Student: What are the two sequences?

The target is a bacterial polymerase nucleotidyl transferase domain-containing protein: MTANDYKIARELKEMLASQTNLLDFRVFGSRARGDADTESDMDVFVEVESLTPEVKEKIHETTWAVGFKNFMVISPLIVSRFELEQTALRSSSIIRSITREGVTV

The starting binder is a nanobody: QVQLQESGGGLVQAGGSLRLSCAASGSISSLKYIGWYRQAPGKLRELVAAIDRRDRTYYADSVKGRFTISRDNAKNTVYLQMNSLKAEDTAVYYCNARSSLGGEYYDYWGQGTQVTVSS

Structure prediction before any mutation:
């Protein structure tokens, strides 16, 4: 990840931590692997303690605003602790990839 | 490199509707963000609505539920449907697009179109 990518991701993480019960936050995909170009989106993994429609909307609004400010299209994958602990999502290929390759900020 | 041309402004009575169009030179699907700002006399320019290249939208609180942004990539055009217009919606409306290319950041602006809402 570039220094600019770290700066943007850290800004978003800090805002979400102040607004939600954030449990985990990672950059994944091409920017985490280091094979992104400057035009690539930023994929972020967002785990919260509990996910309501209000929390989900807040995460989307905040993510959009940080992205807009920084000329970065940021795409959140939003999950709850329940989904990761109590459903098949834990063993999905995307969650395994995030666990293996995801970059904490 | 991207030129934006607004149309659809005019005079309308309060409670009425207008549809603004922003035609782009080139493909709008490559732009990261495209949307609308407005500026009333003596006020700062404010973001009204925007859409990103993944079709996620933003609306200012003052227009939520009344305005809808949409795009037609085939026509290289972004629309702002403005319903239930109020006197405070009177402003010059500017189309804006944001992109990056070769590591540089770009803001593109249209010339603006006047919207006047009469009481």
């Amino acid at each position: 990840m570039t220094a600019n990518d770290y700066k943007i991701a850290r800004e978003l993480k800090e805002m979400l931590a102040s607004q939600t019960n954030l449990l985990d936050f990672r950059v994944f995909g091409s920017r985490a692997r280091g094979d992104a170009d400057t035009e690539s989106d930023m994929d972020v993994f967002v785990e919260v303690e509990s996910l309501t429609p209000e929390v989900k909307e807040k995460i989307h609004e905040t993510t959009w605003a940080v992205g807009f400010k920084n000329f970065m299209v940021i795409s959140p994958l939003i999950v709850s602790r329940f989904e990761l602990e109590q459903t098949a999502l834990r063993s999905s290929s995307i969650i395994r990839s995030i666990t293996r390759e995801g970059v904490t900020v | 490199q991207v030129q934006l041309q607004e149309s659809g402004g005019g005079l309308v009575q309060a409670g009425g509707s207008l549809r603004l169009s922003c035609a782009a030179s080139g493909s709008i699907s490559s732009l990261k963000y495209i949307g609308w700002y407005r500026q009333a006399p003596g006020k700062l320019r404010e973001l009204v609505a925007a859409i990103d290249r993944r079709d996620r939208t933003y609306y200012a609180d003052s227009v939520k539920g009344r305005f809808t942004i949409s795009r037609d990539n085939a026509k290289n055009t972004v629309y702002l449907q403005m319903n239930s217009l109020k006197a405070e919606d009177t402003a010059v409306y500017y189309c804006n697009a944001r992109s990056s290319l070769g590591g540089e950041y770009y803001d593109y602006w249209g010339q603006g179109t006047q919207v006047t809402v009469s009481s």

Where do they meet?

Tutor: The site includes the target's helical Glu61, Trp64, Gly67 and Phe68, loop residues Thr38 to Asp41 and Phe71 to Val73, and a strand from Ile74 to Pro76. Numbering is sequential along each chain, not an antibody scheme. All structures and binding outcomes here are computed, not measured. Each design is compared with the incumbent, the best so far.

Student: In the binder's CDR3, Ser99 grazes target Phe71, and Ser100 grazes Thr38 and Glu39. In which direction do Ser99Thr and Ser100Thr together push predicted binding?

Tutor: Upward, so both are carried forward. Thr99 still only brushes Phe71, but Thr100 packs against it, while binder Tyr105 loses a hydrogen bond to target Asn4. Threonine's extra methyl may suit that aromatic ring, though neither substitution can be credited alone.

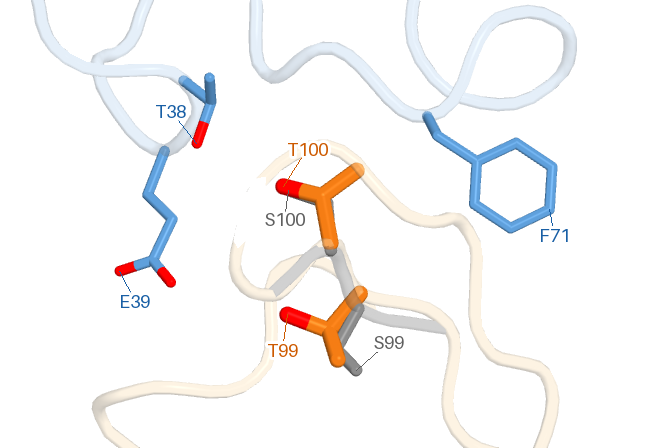
Ser99Thr and Ser100Thr beside target Thr38, Glu39 and Phe71, with old side chains gray, new ones orange and target residues blue. In every panel, a dashed line is a polar contact in that particular model; some don't hold up in repeat predictions, and the text doesn't count them.

Student: Binder Tyr33, in CDR1, packs against target Trp64, Gly67, Phe68, Met72 and Val73, and hydrogen-bonds to the backbone of Gly67, Phe68 and Met72. Binder Leu101, in CDR3, brushes Glu39. Will the target be bound less tightly after Tyr33Thr with Leu101Asn?

Tutor: Yes, far less tightly by prediction, and no reliable pose emerges. Losing the well-surrounded ring is the likelier cause, but Leu101Asn could contribute.

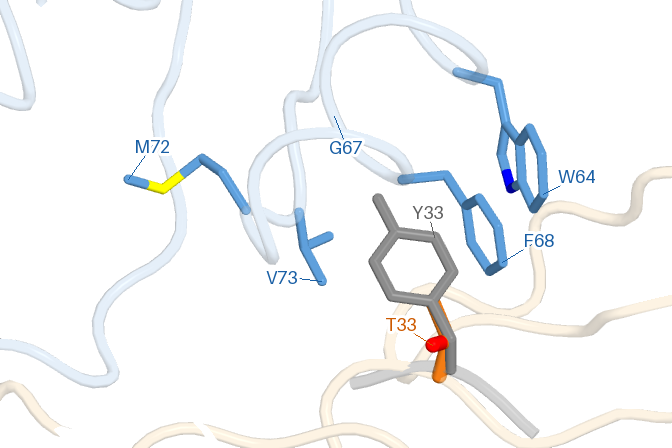
Tyr33Thr with target Trp64, Gly67, Phe68, Met72 and Val73.

Student: Binder Arg56, in CDR2, packs against and hydrogen-bonds to target Ser75, and its backbone bonds to Trp64. Is Arg56Phe better, worse or the same as the incumbent?

Tutor: About the same in the model, so it is not kept. Phe56 retains the backbone bond and rests against target His60, while binder Arg54 gains packing on Val73 and Ser75. These contacts may offset those lost.

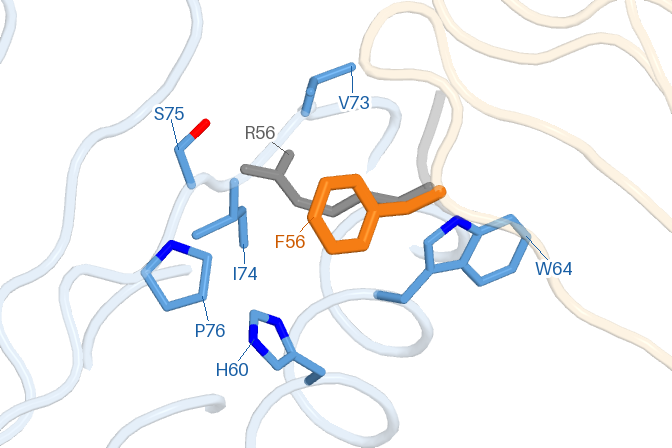
Arg56Phe with target His60, Trp64 and Val73 to Pro76.

Student: Return to binder Tyr33, lying among target Trp64, Phe68 and their neighbours. If Tyr33Leu went in, would the complex be more or less stable?

Tutor: Much less stable, the prediction says, with no trustworthy placement of the binder. Hydrophobicity alone seems insufficient: branched leucine probably cannot fill the space as a flat ring does.

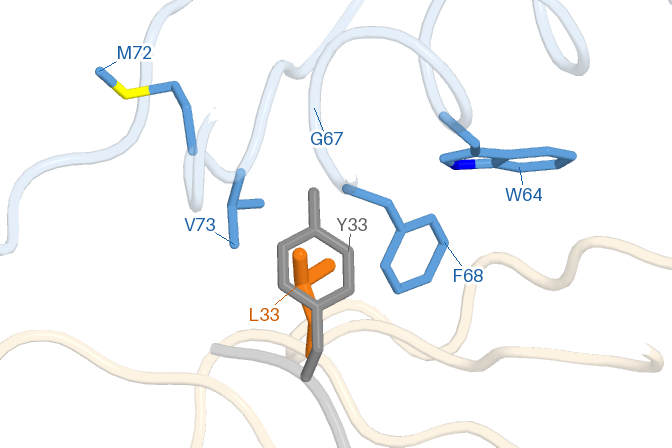
Tyr33Leu with target Trp64, Gly67, Phe68, Met72 and Val73.

Student: Binder Asp52, in CDR2, sits against target Val73. Does the Asp52Ala variant bind more tightly than the incumbent?

Tutor: No, predicted binding is weaker. Ala52 only skims Trp64 and Val73. Binder Arg54 gains packing on Asp41, but Arg56 loses its backbone bond to Trp64 and its packing on Ser75. Perhaps the aspartate helps hold CDR2 in shape.

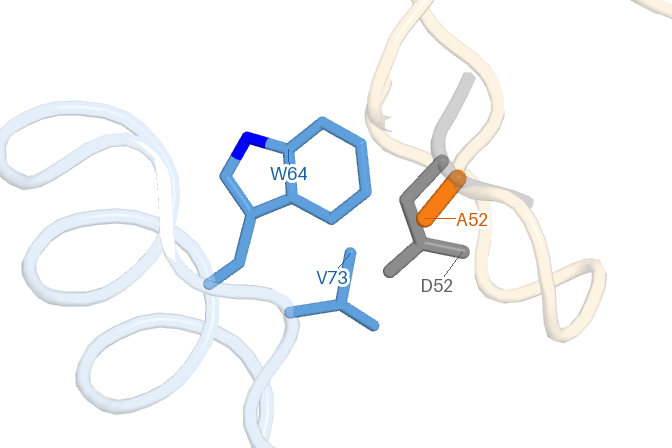
Asp52Ala with target Trp64 and Val73.

Student: At that same contact with target Val73, is Asp52Leu neutral for binding?

Tutor: No, it is predicted to be severely detrimental, and the pose becomes uncertain. Leucine might seem a natural partner for valine, but both nonpolar replacements do worse, suggesting that aspartate's polarity matters. Leucine may also crowd the site.

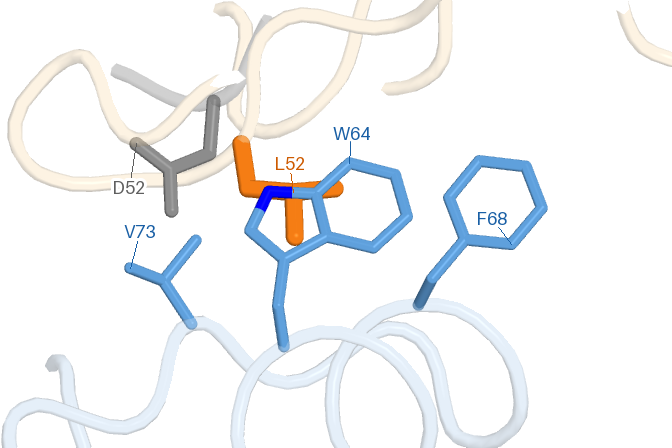
Asp52Leu, laid onto the incumbent's pose, with target Trp64, Phe68 and Val73.

Student: Binder Tyr58, in CDR2, lies against target Trp64. Which way does Tyr58Phe push binding?

Tutor: Nowhere; the prediction stays put, as does the incumbent. Phe58 makes the same contact, so the hydroxyl appears dispensable.

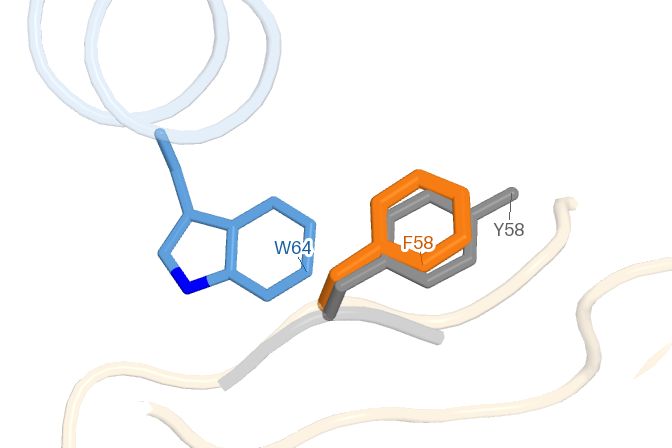
Tyr58Phe with target Trp64.

Student: Binder Tyr33 spans the patch from target Trp64 to Val73, and Arg56 contacts Trp64 and Ser75. Does Tyr33Ile with Arg56Gly loosen binding?

Tutor: Yes, greatly, in the model. Ile33 packs only on Phe68, and Gly56 scarcely reaches Trp64. Binder Arg54's new contacts, including a salt bridge to target Asp43, do not make up for it. The result fits a need for the ring at position 33, although glycine may also make CDR2 too flexible.

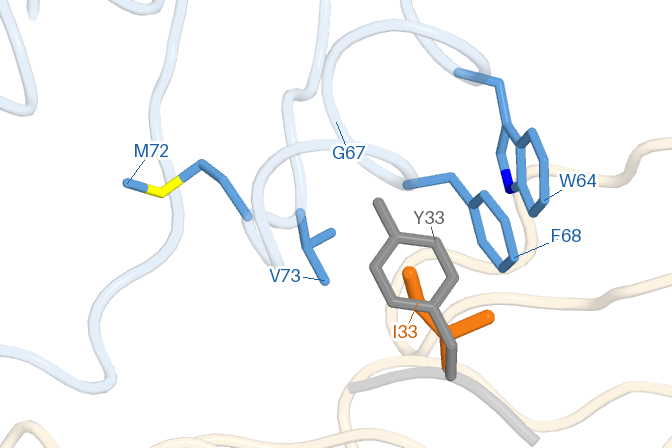
Tyr33Ile with target Trp64, Gly67, Phe68, Met72 and Val73.

Student: Binder Tyr105, in CDR3, packs against target Phe71. How does Tyr105Asn compare with the incumbent: better, worse or the same?

Tutor: Better, as predicted, and it joins the two threonines in the new incumbent. Asn105 still packs against Phe71, so that contact needs no ring. The contacts do not explain the gain.

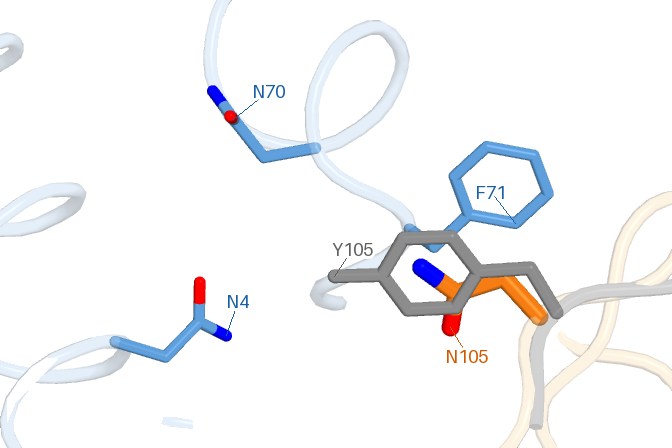
Tyr105Asn with target Asn4, Asn70 and Phe71.

Student: Binder Lys32, in CDR1, packs against target Glu39 and Val73 and hydrogen-bonds to Phe71's backbone. Binder Arg54, in CDR2, forms a salt bridge with Asp41. Would Lys32Trp with Arg54Lys make the complex more or less stable?

Tutor: Far less stable, by computation. Trp32 adds packing on Ser40, Phe71 and Met72, and Lys54 keeps the salt bridge. However, binder Tyr33 loses its bond to Gly67, and Arg56 its bond to Trp64. The bulky indole may displace the binder, or the charge near Glu39 may be missed, but Arg54Lys cannot be cleared.

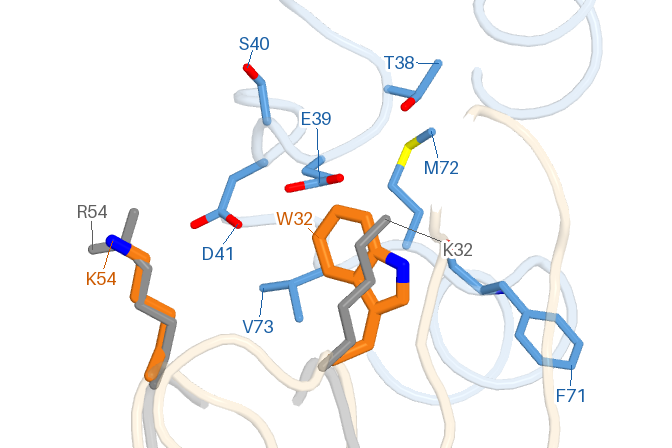
Lys32Trp and Arg54Lys with target Thr38 to Asp41 and Phe71 to Val73.

Student: Binder Arg56 contacts target Trp64 and Ser75. Binder Arg98, in CDR3, packs against Phe68 and Phe71 and hydrogen-bonds to Phe68's backbone. Does Arg56Tyr with Arg98Lys bind more tightly?

Tutor: No, predicted binding is essentially unchanged, and neither is kept. Tyr56 packs against His60 and Trp64, while Lys98 keeps the packing without the hydrogen bond. Binder Arg54 trades its Asp41 salt bridge for contacts with Val73 to Ser75, and binder Lys64 loses its bridge to Glu61. The gains and losses may cancel.

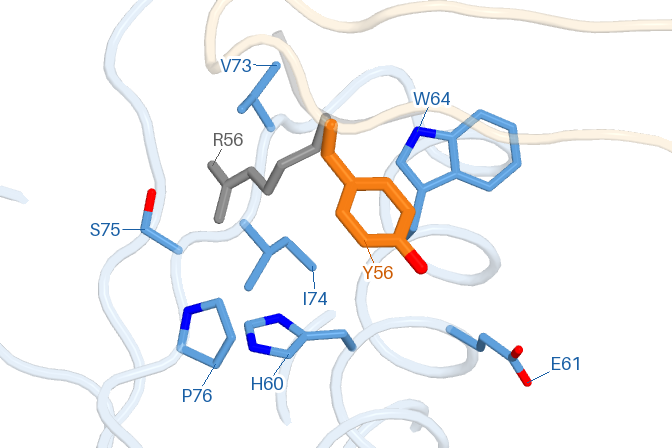
Arg56Tyr with target His60, Glu61, Trp64 and Val73 to Pro76.

Student: Binder Tyr33 has both its packing and its hydrogen bonds to the target's backbone. Is Tyr33His a neutral change?

Tutor: No, the model finds it strongly detrimental. His33 packs only against Trp64 and Phe68 and makes none of those bonds. Although aromatic, it is probably too small and polar for this patch.

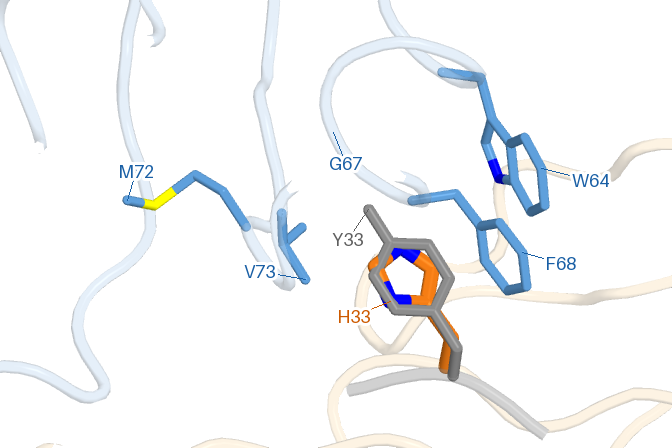
Tyr33His with target Trp64, Gly67, Phe68, Met72 and Val73.

Student: Binder Tyr33 and Arg98 both pack against target Phe68 and bond to its backbone. Where do Tyr33Phe and Arg98Lys together send binding?

Tutor: The prediction holds about level, so the incumbent stands. Those hydrogen bonds disappear, but Phe33 keeps all of tyrosine's packing and adds Phe71, and Lys98 still lies against Phe68 and Phe71. This suggests that the six-membered ring matters much more than the hydroxyl.

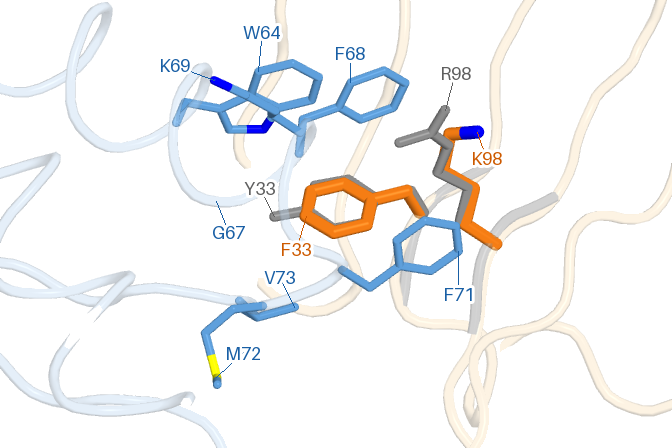
Tyr33Phe and Arg98Lys with target Trp64, Gly67 to Lys69 and Phe71 to Val73.

Student: Will the target be held less tightly after Arg98Lys alone, where the arginine meets target Phe68 and Phe71?

Tutor: No, about equally tightly in the model, and it is not adopted. Lys98 preserves the packing but not the hydrogen bond. Binder Lys64 loses its bridge to Glu61, and Lys32 comes near the like charge of target Arg31. Either long, positive side chain seems to suit these rings, which also argues that lysine is not masking a cost of Tyr33Phe.

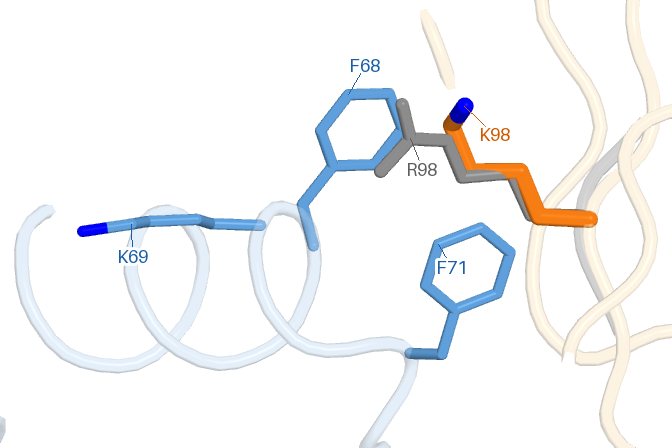
Arg98Lys with target Phe68, Lys69 and Phe71.

Student: Binder Gly102, in CDR3, lightly touches target Thr38 and Glu39. Is Gly102Asn better, worse or the same?

Tutor: Predicted to be about the same, so glycine stays. Asn102 bonds to Glu39 through its backbone, but such a bond at the interface's edge may do little more than replace one to water.

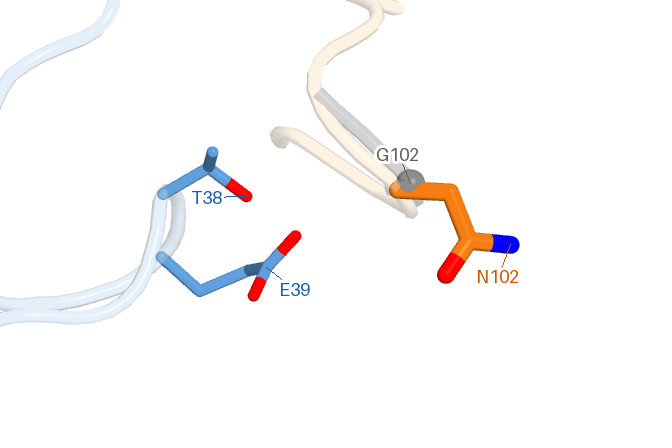
Gly102Asn with target Thr38 and Glu39.

Student: Binder Lys32 contacts target Glu39, Phe71 and Val73, and Arg54 pairs with Asp41. Would the complex be more or less stable with Lys32Tyr and Arg54Tyr?

Tutor: It is predicted to be much less stable. Tyr32 bonds to Glu39's backbone and packs against Glu39 and Phe71 to Val73. Tyr54 packs against Asp41 and Val73, with a hydrogen bond replacing the salt bridge. Other contacts appear, but binder Tyr33 loses its bond to Gly67, and Arg53 its bond to Glu39. Removing positive charge beside an acidic loop could be responsible, as could bulk at position 32; the substitutions cannot be separated.

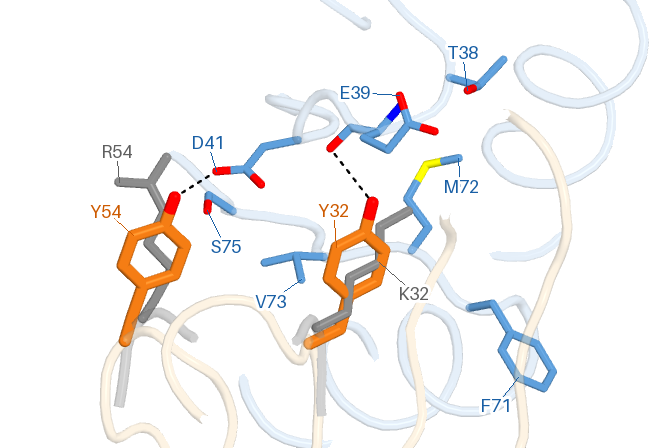
Lys32Tyr and Arg54Tyr with target Thr38, Glu39, Asp41, Phe71 to Val73 and Ser75.

Student: Binder Arg98 lies against target Phe68 and Phe71, and Asn105 against Phe71. Does Arg98Asp with Asn105Val bind more tightly than the incumbent?

Tutor: No, predicted binding is far weaker, with no dependable pose. A short, negative aspartate is probably a poor partner for those rings, though Asn105Val may share the blame.

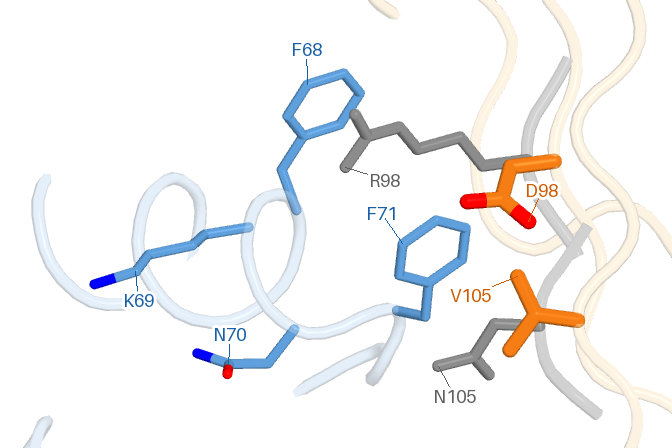
Arg98Asp and Asn105Val, laid onto the incumbent's pose, with target Phe68 to Phe71.

Student: Which design is best overall?

Tutor: The one with Ser99Thr, Ser100Thr and Tyr105Asn. It is predicted to bind far better than the start, with a confidently modelled interface.

Its sequence is: QVQLQESGGGLVQAGGSLRLSCAASGSISSLKYIGWYRQAPGKLRELVAAIDRRDRTYYADSVKGRFTISRDNAKNTVYLQMNSLKAEDTAVYYCNARTTLGGENYDYWGQGTQVTVSS

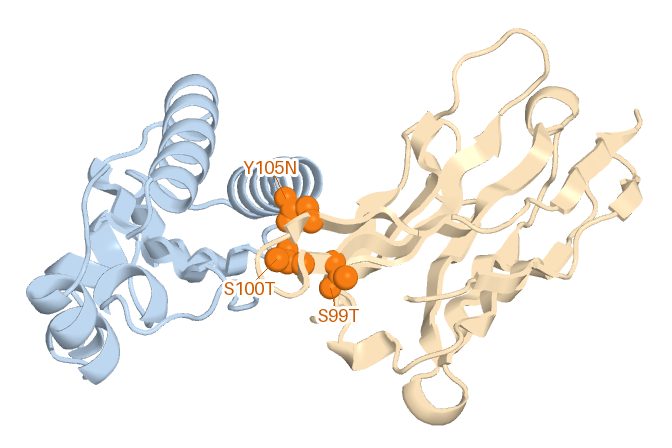
The final complex, with the target pale blue, the binder pale orange and side chains that differ from the start as orange spheres.

Student: What does this target want from a binder?

Tutor: The predictions favor tyrosine or phenylalanine at binder position 33, against the target's Trp64, Phe68 and Val73. They favor keeping Asp52, and arginine or lysine at 98 against Phe68 and Phe71. Position 58 accepts either tyrosine or phenylalanine beside Trp64, and 56 tolerates aromatics. In CDR3, they prefer the threonine pair at 99 and 100, and asparagine over tyrosine at 105. The binder's Lys32, Arg53 and Arg54 face the acidic Glu39 and Asp41 and look worth keeping, although none is tested alone.

The predictions disfavor aliphatic residues or histidine at 33, and alanine or leucine at 52. On the evidence of paired substitutions only, they also warn against threonine at 33, bulky aromatics at 32 and an acid at 98.